Designing a nanobody against a resolvase N-terminal domain

The nanobody covers a patchwork of loops, helix ends and a short strand on the N-terminal domain of a resolvase from Pseudonocardiaceae. This surface includes stretches near both ends of the target chain and is rich in proline and alanine.

Target sequence: MDATPQARPAPLIYGYVWSARDQPERVADCQEALRQWSARRGWVLGAIFTDIGAPLDSADRIGFRGLLDALSLPNAAGMAVLDSGHLSPSANVVLEQVRQVRHLGAAVFVRDGGLPEAAAKLCQQQGQRTP

Starting nanobody: QVQLQESGGGLVQPGGSLRLSCAASGFTFSSYVMSWVRQAPGKGLEVVSDINTAGDATYYADSVRGRFTISRDNAKNTLYLQMNSLKPEDTAVYYCAKREVTEEGVYYDYRGPGTQVTVSS

Here is the predicted structure of the unmutated complex.
């Protein structure tokens, strides 16, 4: 048996946008940026889940819960945010959010600025690749 | 070393059934979304079905929905595909795949030999 190459279907990725205030033009710009980024990455972009006005320290953000529900389905491969400010200014909250996503076996992609160190480490490995 | 070994394929008449198995080793099986992918002659790879880490949520391609059932036994490190009402267009080599998720991307690792399913009258 030869070593079989990895399959590379376009992964299904869901976007997430958070806004402290109801700013429709800014939210639309964020959504468009996610669409453009997804196109450049060759992703299939599913829904973009959005929270407006929800406290960043709240575990009960309706859009983020919807995102987690979508990611619990195995055809969903991951989530994407423009930067970690859409998740939280608190590194501990970001870590918990990322832990939830990684527990589902899904990826977290951040376009700009990366994640706080502890959360970034969770995203670096799901298992070791072997020859 | 990651190993995936498919079995259970064969020649079957249209309308028949087959059950594929994939024995997995060399990684923590229960931590990965697992998939069946297939490649028909002269065609690219098609993801047939996915199953989440716990085994309680599944996805099926439209071409097989209602006819195929994916399942897993995490205690036995084994992935299954029950294929009913088989059609000639299901003819393909079937591979089980481990979904690899990294900061660089999402990849499907199908490194087993695959198992041939041929549906022909």
């Amino acid at each position: 048996m030869d070593a079989t190459p990895q399959a590379r279907p376009a992964p299904l990725i869901y976007g997430y946008v958070w806004s402290a205030r109801d700013q429709p033009e800014r939210v639309a710009d964020c959504q468009e940026a996610l669409r453009q980024w997804s196109a450049r990455r060759g992703w299939v972009l599913g829904a973009i889940f959005t929270d407006i006005g929800a406290p960043l320290d709240s575990a009960d953000r309706i859009g983020f819960r919807g995102l987690l529900d979508a990611l619990s389905l195995p055809n969903a491969a991951g989530m994407a945010v423009l930067d970690s400010g859409h998740l939280s200014p608190s590194a501990n909250v970001v870590l918990e959010q990322v832990r939830q996503v990684r527990h589902l076996g899904a990826a977290v992609f951040v376009r700009d600025g990366g994640l706080p160190e502890a959360a970034a480490k969770l995203c670096q490995q799901q298992g070791q690749r072997t020859p | 070393q990651v190993q995936l070994q498919e079995s259970g394929g064969g020649l079957v008449q249209p309308g028949g059934s087959l059950r594929l198995s994939c024995a997995a080793s060399g990684f923590t099986f229960s931590s990965y979304v697992m998939s069946w992918v297939r490649q028909a002659p002269g065609k690219g790879l098609e993801v047939v079905s996915d199953i989440n880490t716990a085994g309680d949520a599944t996805y099926y391609a439209d071409s097989v929905r209602g006819r195929f059932t994916i399942s897993r036994d995490n205690a036995k490190n084994t992935l299954y595909l029950q294929m009913n009402s088989l059609k000639p267009e299901d003819t393909a080599v079937y591979y089980c795949a481990k979904r690899e998720v990294t900061e660089e991307g999402v990849y499907y690792d199908y490194r087993g030999p695959g198992t041939q399913v041929t549906v022909s009258s």

All structures and effects on binding are computed estimates, and none has been tested by experiment. Residues are numbered sequentially along each chain, without an antibody numbering scheme. Each mutant is made from the running best, initially the starting nanobody, and compared with it.

1. Problem: Binder Asp50 in CDR2 rests against target Pro74, while Glu100 in CDR3 grazes target Gln126 and Gly127. By your best estimate, does D50V with E100Q strengthen, weaken or preserve binding? Solution: It weakens binding, by this estimate, and both mutations are dropped. The mutant has no reliable modelled pose. Two negative charges disappear together, so neither mutation can be singled out.

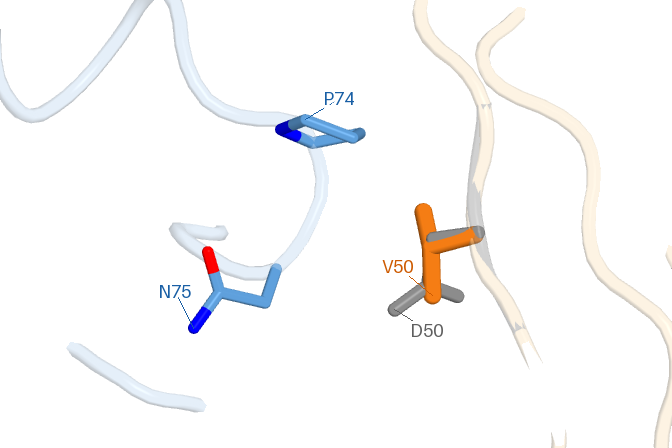
D50V is overlaid on the earlier design's pose near target Pro74 and Asn75, with the old side chain gray, the new one orange and target residues blue. Each close-up shows one of several predicted models, with close polar atoms joined by dashes; a bond that most other predictions lack is treated as absent in the text.

2. Problem: Binder Asn52 in CDR2 brushes target Ser72 and Pro74. Val101 in CDR3 lies against target Ala107, and its backbone hydrogen-bonds to target Gln126. With N52S and V101Y, does the binder become less sticky? Solution: Yes, it is predicted to be less sticky, and the running best stands. The new contacts are uncertain. Tyrosine may be too bulky beside the target strand, but the serine could also be responsible.

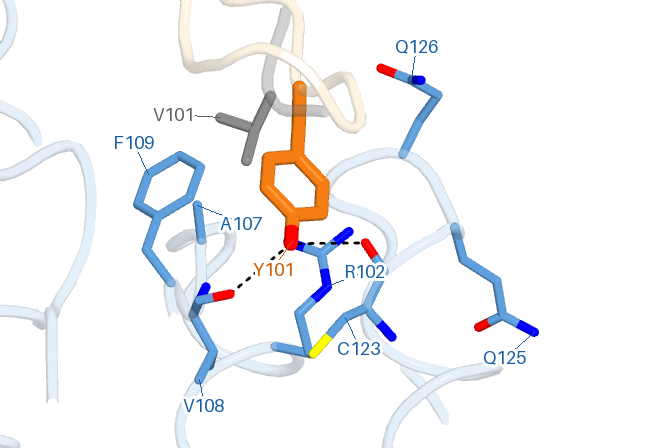
V101Y is shown with target Arg102, Ala107, Val108, Phe109 and Gln126.

3. Problem: Binder Val106 in CDR3 nestles among target Pro11, Ala77 and Phe109. Would V106W count as an affinity-maturing change? Solution: No, it erodes predicted affinity and is set aside. The mutant cannot be placed on the target with confidence. Valine probably suits the size of this hydrophobic patch, which may have no room for tryptophan's double ring.

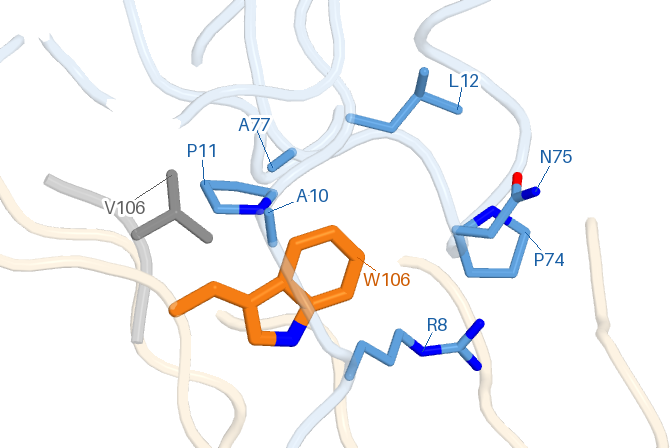
V106W is shown with target Arg8, Pro11, Leu12, Asn75 and Ala77.

4. Problem: Binder Arg99 in CDR3 hydrogen-bonds to the backbone of target Pro74, Ala76 and Gly105 and leans on Ala77. Do you expect R99I to strengthen, weaken or preserve binding? Solution: The estimate is weaker binding, so Arg99 stays. No dependable pose emerges. Arginine can donate hydrogen bonds to several carbonyls at once, whereas isoleucine's side chain donates none, so a bridge between two target loops is probably lost.

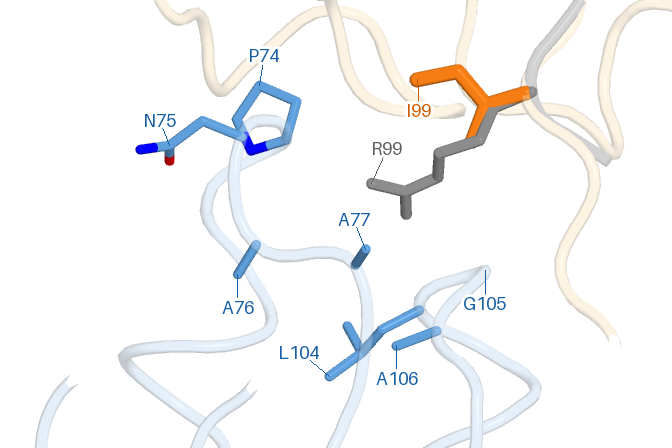
R99I is overlaid on the earlier design's pose near target Pro74, Ala76, Ala77 and Gly105.

5. Problem: Binder Thr53 in CDR2 just reaches target His103. Does T53K make the binder less sticky? Solution: No, it is predicted to become stickier, and this mutant becomes the running best. Lys53 lightly touches target Arg102, His103 and Gly105, and binder Asp50 gains contact with target Asn75. These modest contacts explain little, although a flexible, positive side chain may suit the exposed carbonyls where this target helix ends.

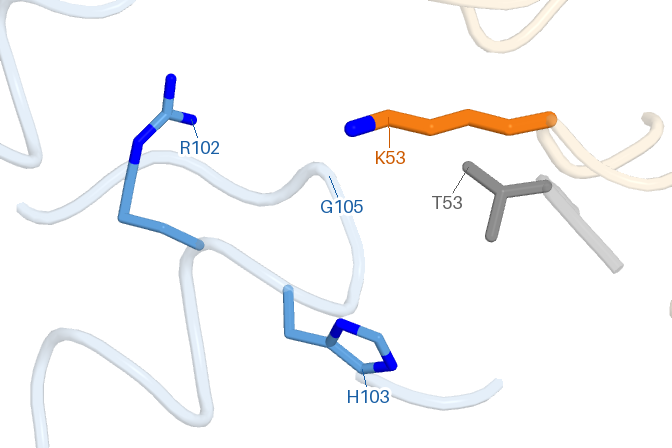
T53K is shown with target Arg102, His103 and Gly105.

6. Problem: Binder Tyr107 in CDR3 lies against target Arg8. Would Y107D mature affinity? Solution: No, predicted affinity erodes sharply, and Tyr107 is kept. The model finds no convincing arrangement for the complex. Although aspartate could in principle pair with arginine, the broad aromatic face of tyrosine probably offers packing that a short carboxylate cannot replace.

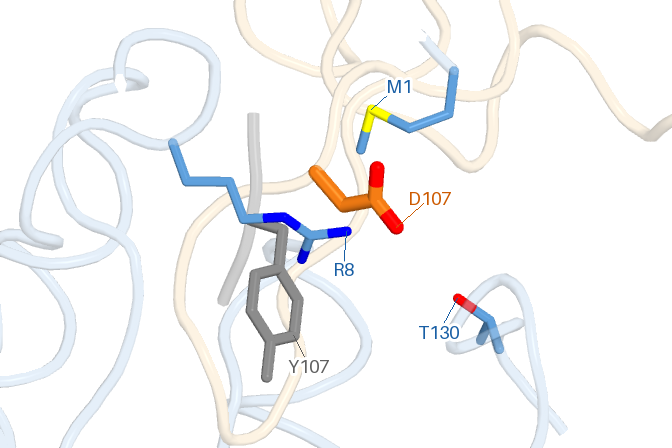
Y107D is shown with target Met1, Arg8 and Thr130.

7. Problem: Binder Lys53 skims target Arg102, His103 and Gly105. What is your estimate for K53F: stronger, weaker or preserved binding? Solution: Much weaker, by this estimate, so Lys53 remains. Phe53 settles against target Leu104 and Gly105, while binder Glu103 loses its packing against target Gln124. Added hydrophobic contact is apparently a poor trade for a flexible, charged group at this helix end.

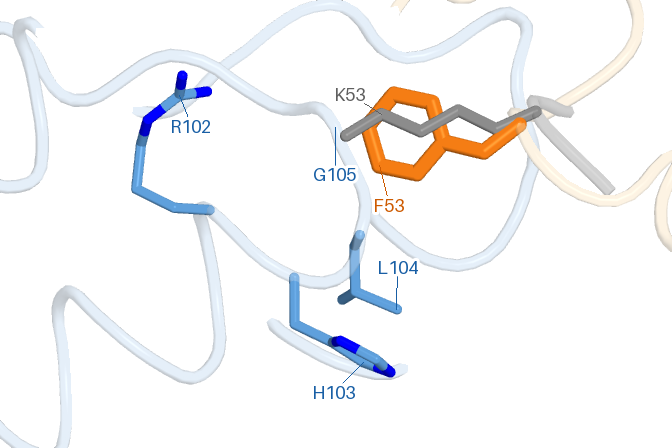
K53F is shown with target Arg102, His103, Leu104 and Gly105.

8. Problem: Binder Asn52 in CDR2 makes only glancing contact with target Pro74. With N52H, is the binder less sticky? Solution: Yes, far less sticky in the prediction, and the mutation is discarded. There is no trustworthy pose, and the faint original contact does not explain so large a loss. The histidine ring may crowd the target loop or disturb the shape of CDR2.

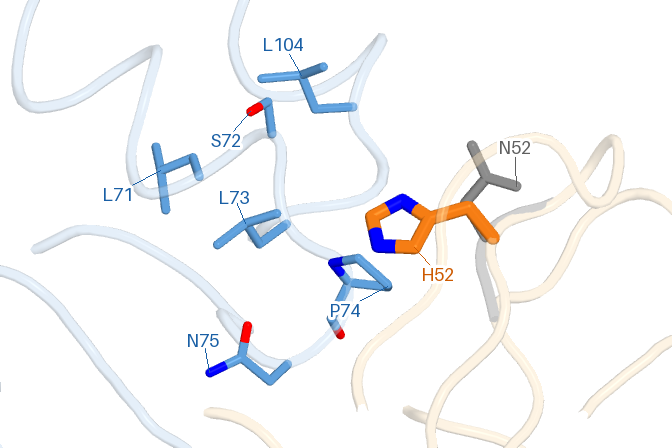
N52H is overlaid on the earlier design's pose near target Ser72, Pro74, Asn75 and Leu104.

9. Problem: Binder Asp56 in CDR2 has no lasting target contact, while Glu103 in CDR3 touches and hydrogen-bonds to target Gln124. Would D56S with E103D be considered affinity-maturing? Solution: Yes, the pair matures predicted affinity, and both join the running best. Ser56 also lacks a steady contact, while Asp103 sits against target Cys123 and forms a backbone-to-backbone hydrogen bond with it. Binder Lys53 now hydrogen-bonds to the backbone of target His103, and the backbone of binder Val101 to target Arg102. Both loops may be better seated, but neither mutation can claim the credit alone.

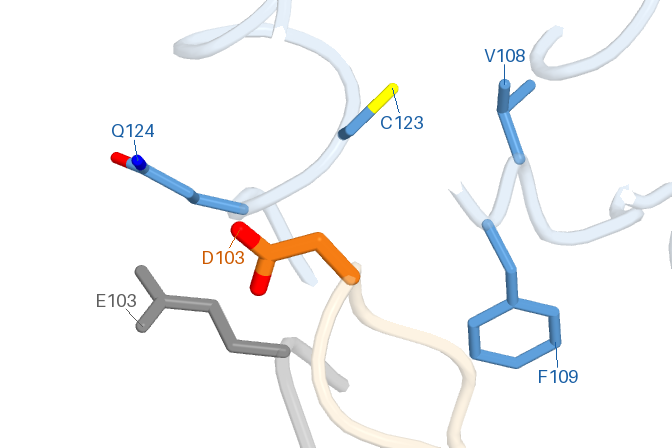
E103D is shown with target Val108, Phe109, Cys123 and Gln124.

10. Problem: Binder Glu104 in CDR3 hydrogen-bonds through its backbone to target Arg41. Would you estimate that E104D strengthens, weakens or preserves binding? Solution: It roughly preserves binding, by this estimate, and the running best is unchanged. Asp104 keeps the bond, which probably depends little on side-chain length. Binder Pro113 gains contact with target Met1, while binder Tyr32 loses its packing against target Gln126 and binder Asp103 loses its hold on target Cys123.

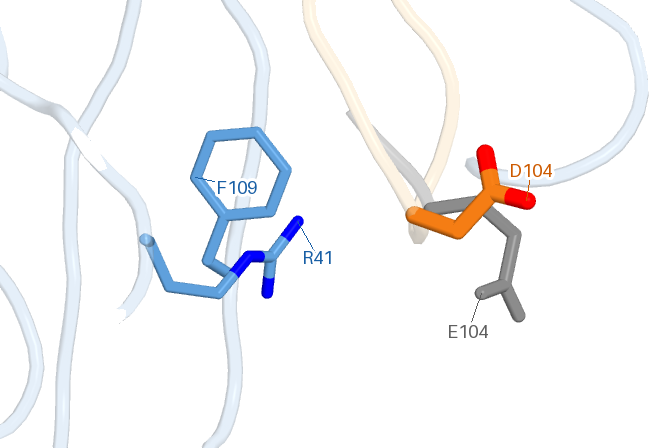
E104D is shown with target Arg41 and Phe109.

11. Problem: Binder Tyr32 in CDR1 presses against target Gln126 and hydrogen-bonds to its backbone. Does Y32M leave the binder less sticky? Solution: Yes, it is expected to be less sticky, so Tyr32 is retained. Met32 only grazes Gln126. Methionine has neither the hydroxyl nor the flat ring, so the loss of both hydrogen bonding and packing is the likely cause.

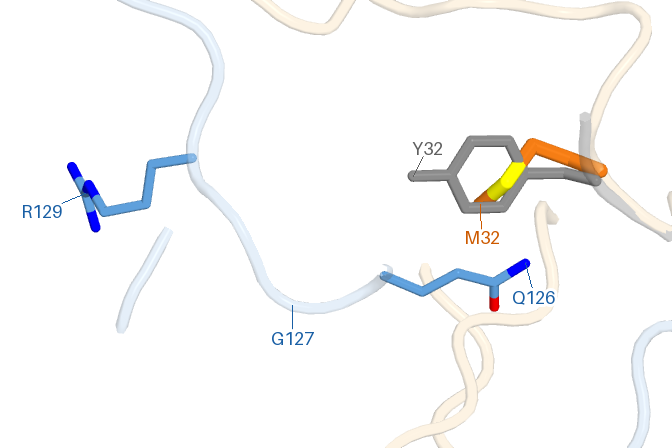
Y32M is shown with target Gln126, Gly127 and Arg129.

12. Problem: Binder Thr58 in CDR2 scarcely meets target Pro74. Is T58W an affinity-maturing change? Solution: No, computed affinity stays about flat, and the mutation is not adopted. Trp58 meets Pro74 just as lightly. Binder Tyr32 gains contact with target Gly127, while binder Tyr59 loses contact with Pro74. This position probably lies at the rim, where extra bulk fits but adds little.

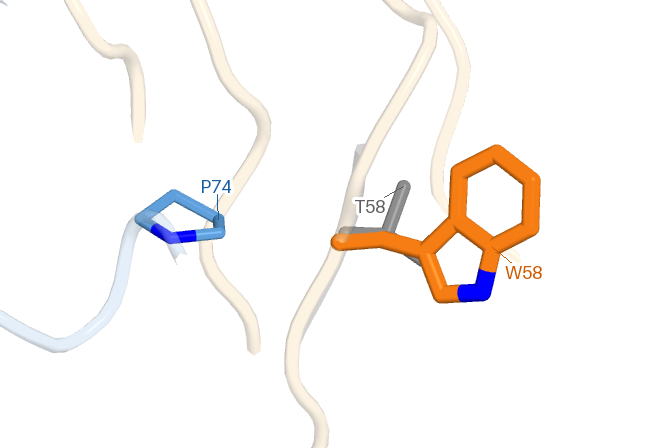
T58W is shown with target Pro74.

13. Problem: Binder Ser31 in CDR1 brushes target Gly127. Binder Arg99 bonds to the backbone of target Pro74, Ala76 and Gly105 and rests on Ala77. Does S31F with R99W strengthen, weaken or preserve binding? Solution: It greatly weakens predicted binding, and neither mutation is kept. The binding pose is unresolved. Losing arginine's hydrogen bonds is a plausible cause, consistent with R99I, although Phe31 may contribute.

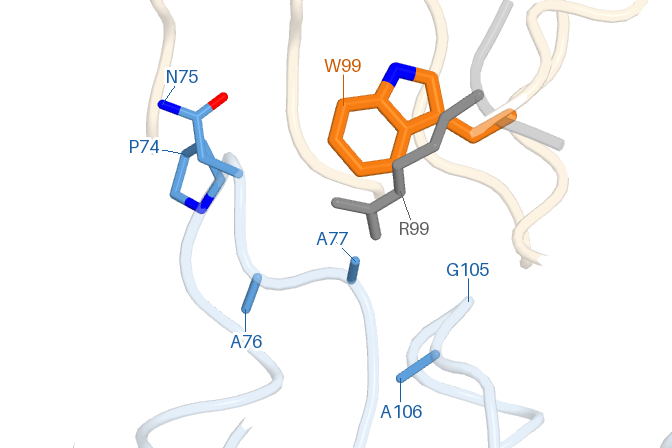
R99W is shown with target Pro74, Ala76, Ala77 and Gly105.

14. Problem: Binder Tyr108 in CDR3 rests on target Pro9. With Y108W, does the binder become less sticky? Solution: No, it is modelled as stickier and becomes the running best. Trp108 covers both Pro9 and Pro11 of the target. Proline rings pack well against aromatic faces, and the larger indole probably helps by spanning the pair.

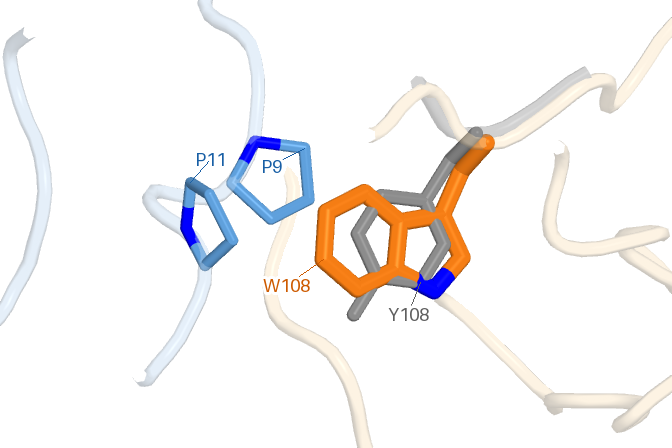
Y108W is shown with target Pro9 and Pro11.

15. Problem: With Trp108 now in the binder, the backbone of its Glu104 still hydrogen-bonds to target Arg41. Would E104D mature affinity in this setting? Solution: No, predicted affinity is about level, and Glu104 stays. The Arg41 bond persists, and binder Val101 trades its hydrogen bond to target Arg102 for packing. Binder Asp103 again loses its contacts with target Cys123, suggesting that they are dispensable or readily offset.

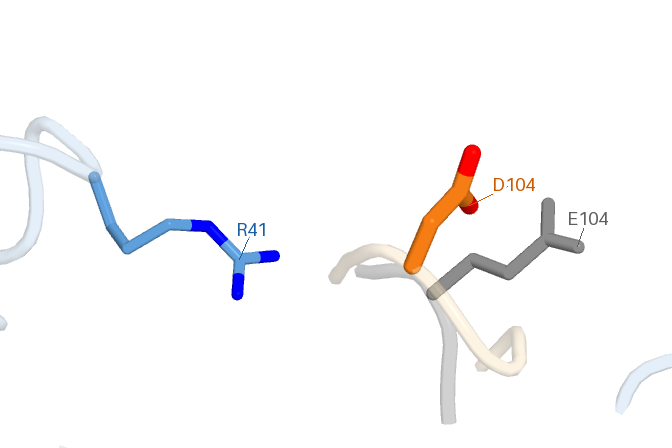
E104D is shown with target Arg41.

The best design overall carries T53K, D56S, E103D and Y108W. Its predicted binding is far better than that of the starting nanobody, and its interface is modelled with confidence.

Final nanobody: QVQLQESGGGLVQPGGSLRLSCAASGFTFSSYVMSWVRQAPGKGLEVVSDINKAGSATYYADSVRGRFTISRDNAKNTLYLQMNSLKPEDTAVYYCAKREVTDEGVYWDYRGPGTQVTVSS

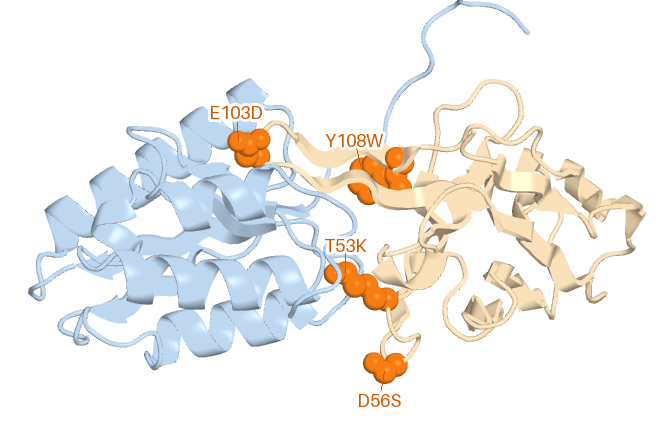
The whole final complex is shown with the target pale blue, the binder pale orange and the side chains that differ from the start as orange spheres.

The predictions favor a binder that offers hydrogen bonds to the target's exposed backbone. In the binder, Arg99 bridges two target loops, Lys53 reaches a helix end, and Tyr32 lies along the target's C-terminal tail. Binder Ser56 and Asp103 are favored as a pair, with their separate contributions unknown.

The favored packing matches side-chain size to the surface: compact Val106 against target Pro11, Ala77 and Phe109, broad Trp108 across target Pro9 and Pro11, and tyrosine over aspartate at binder position 107. Binder Leu45, Val47, Asp50, Tyr59 and Val101 also line the interface, though none is varied alone.

The predictions argue against hydrophobic replacements at binder positions 53 and 99, methionine at 32, histidine at 52, tryptophan at 106 and aspartate at 107. Enlarging binder position 58 or shortening the acid at 104 brings no expected gain.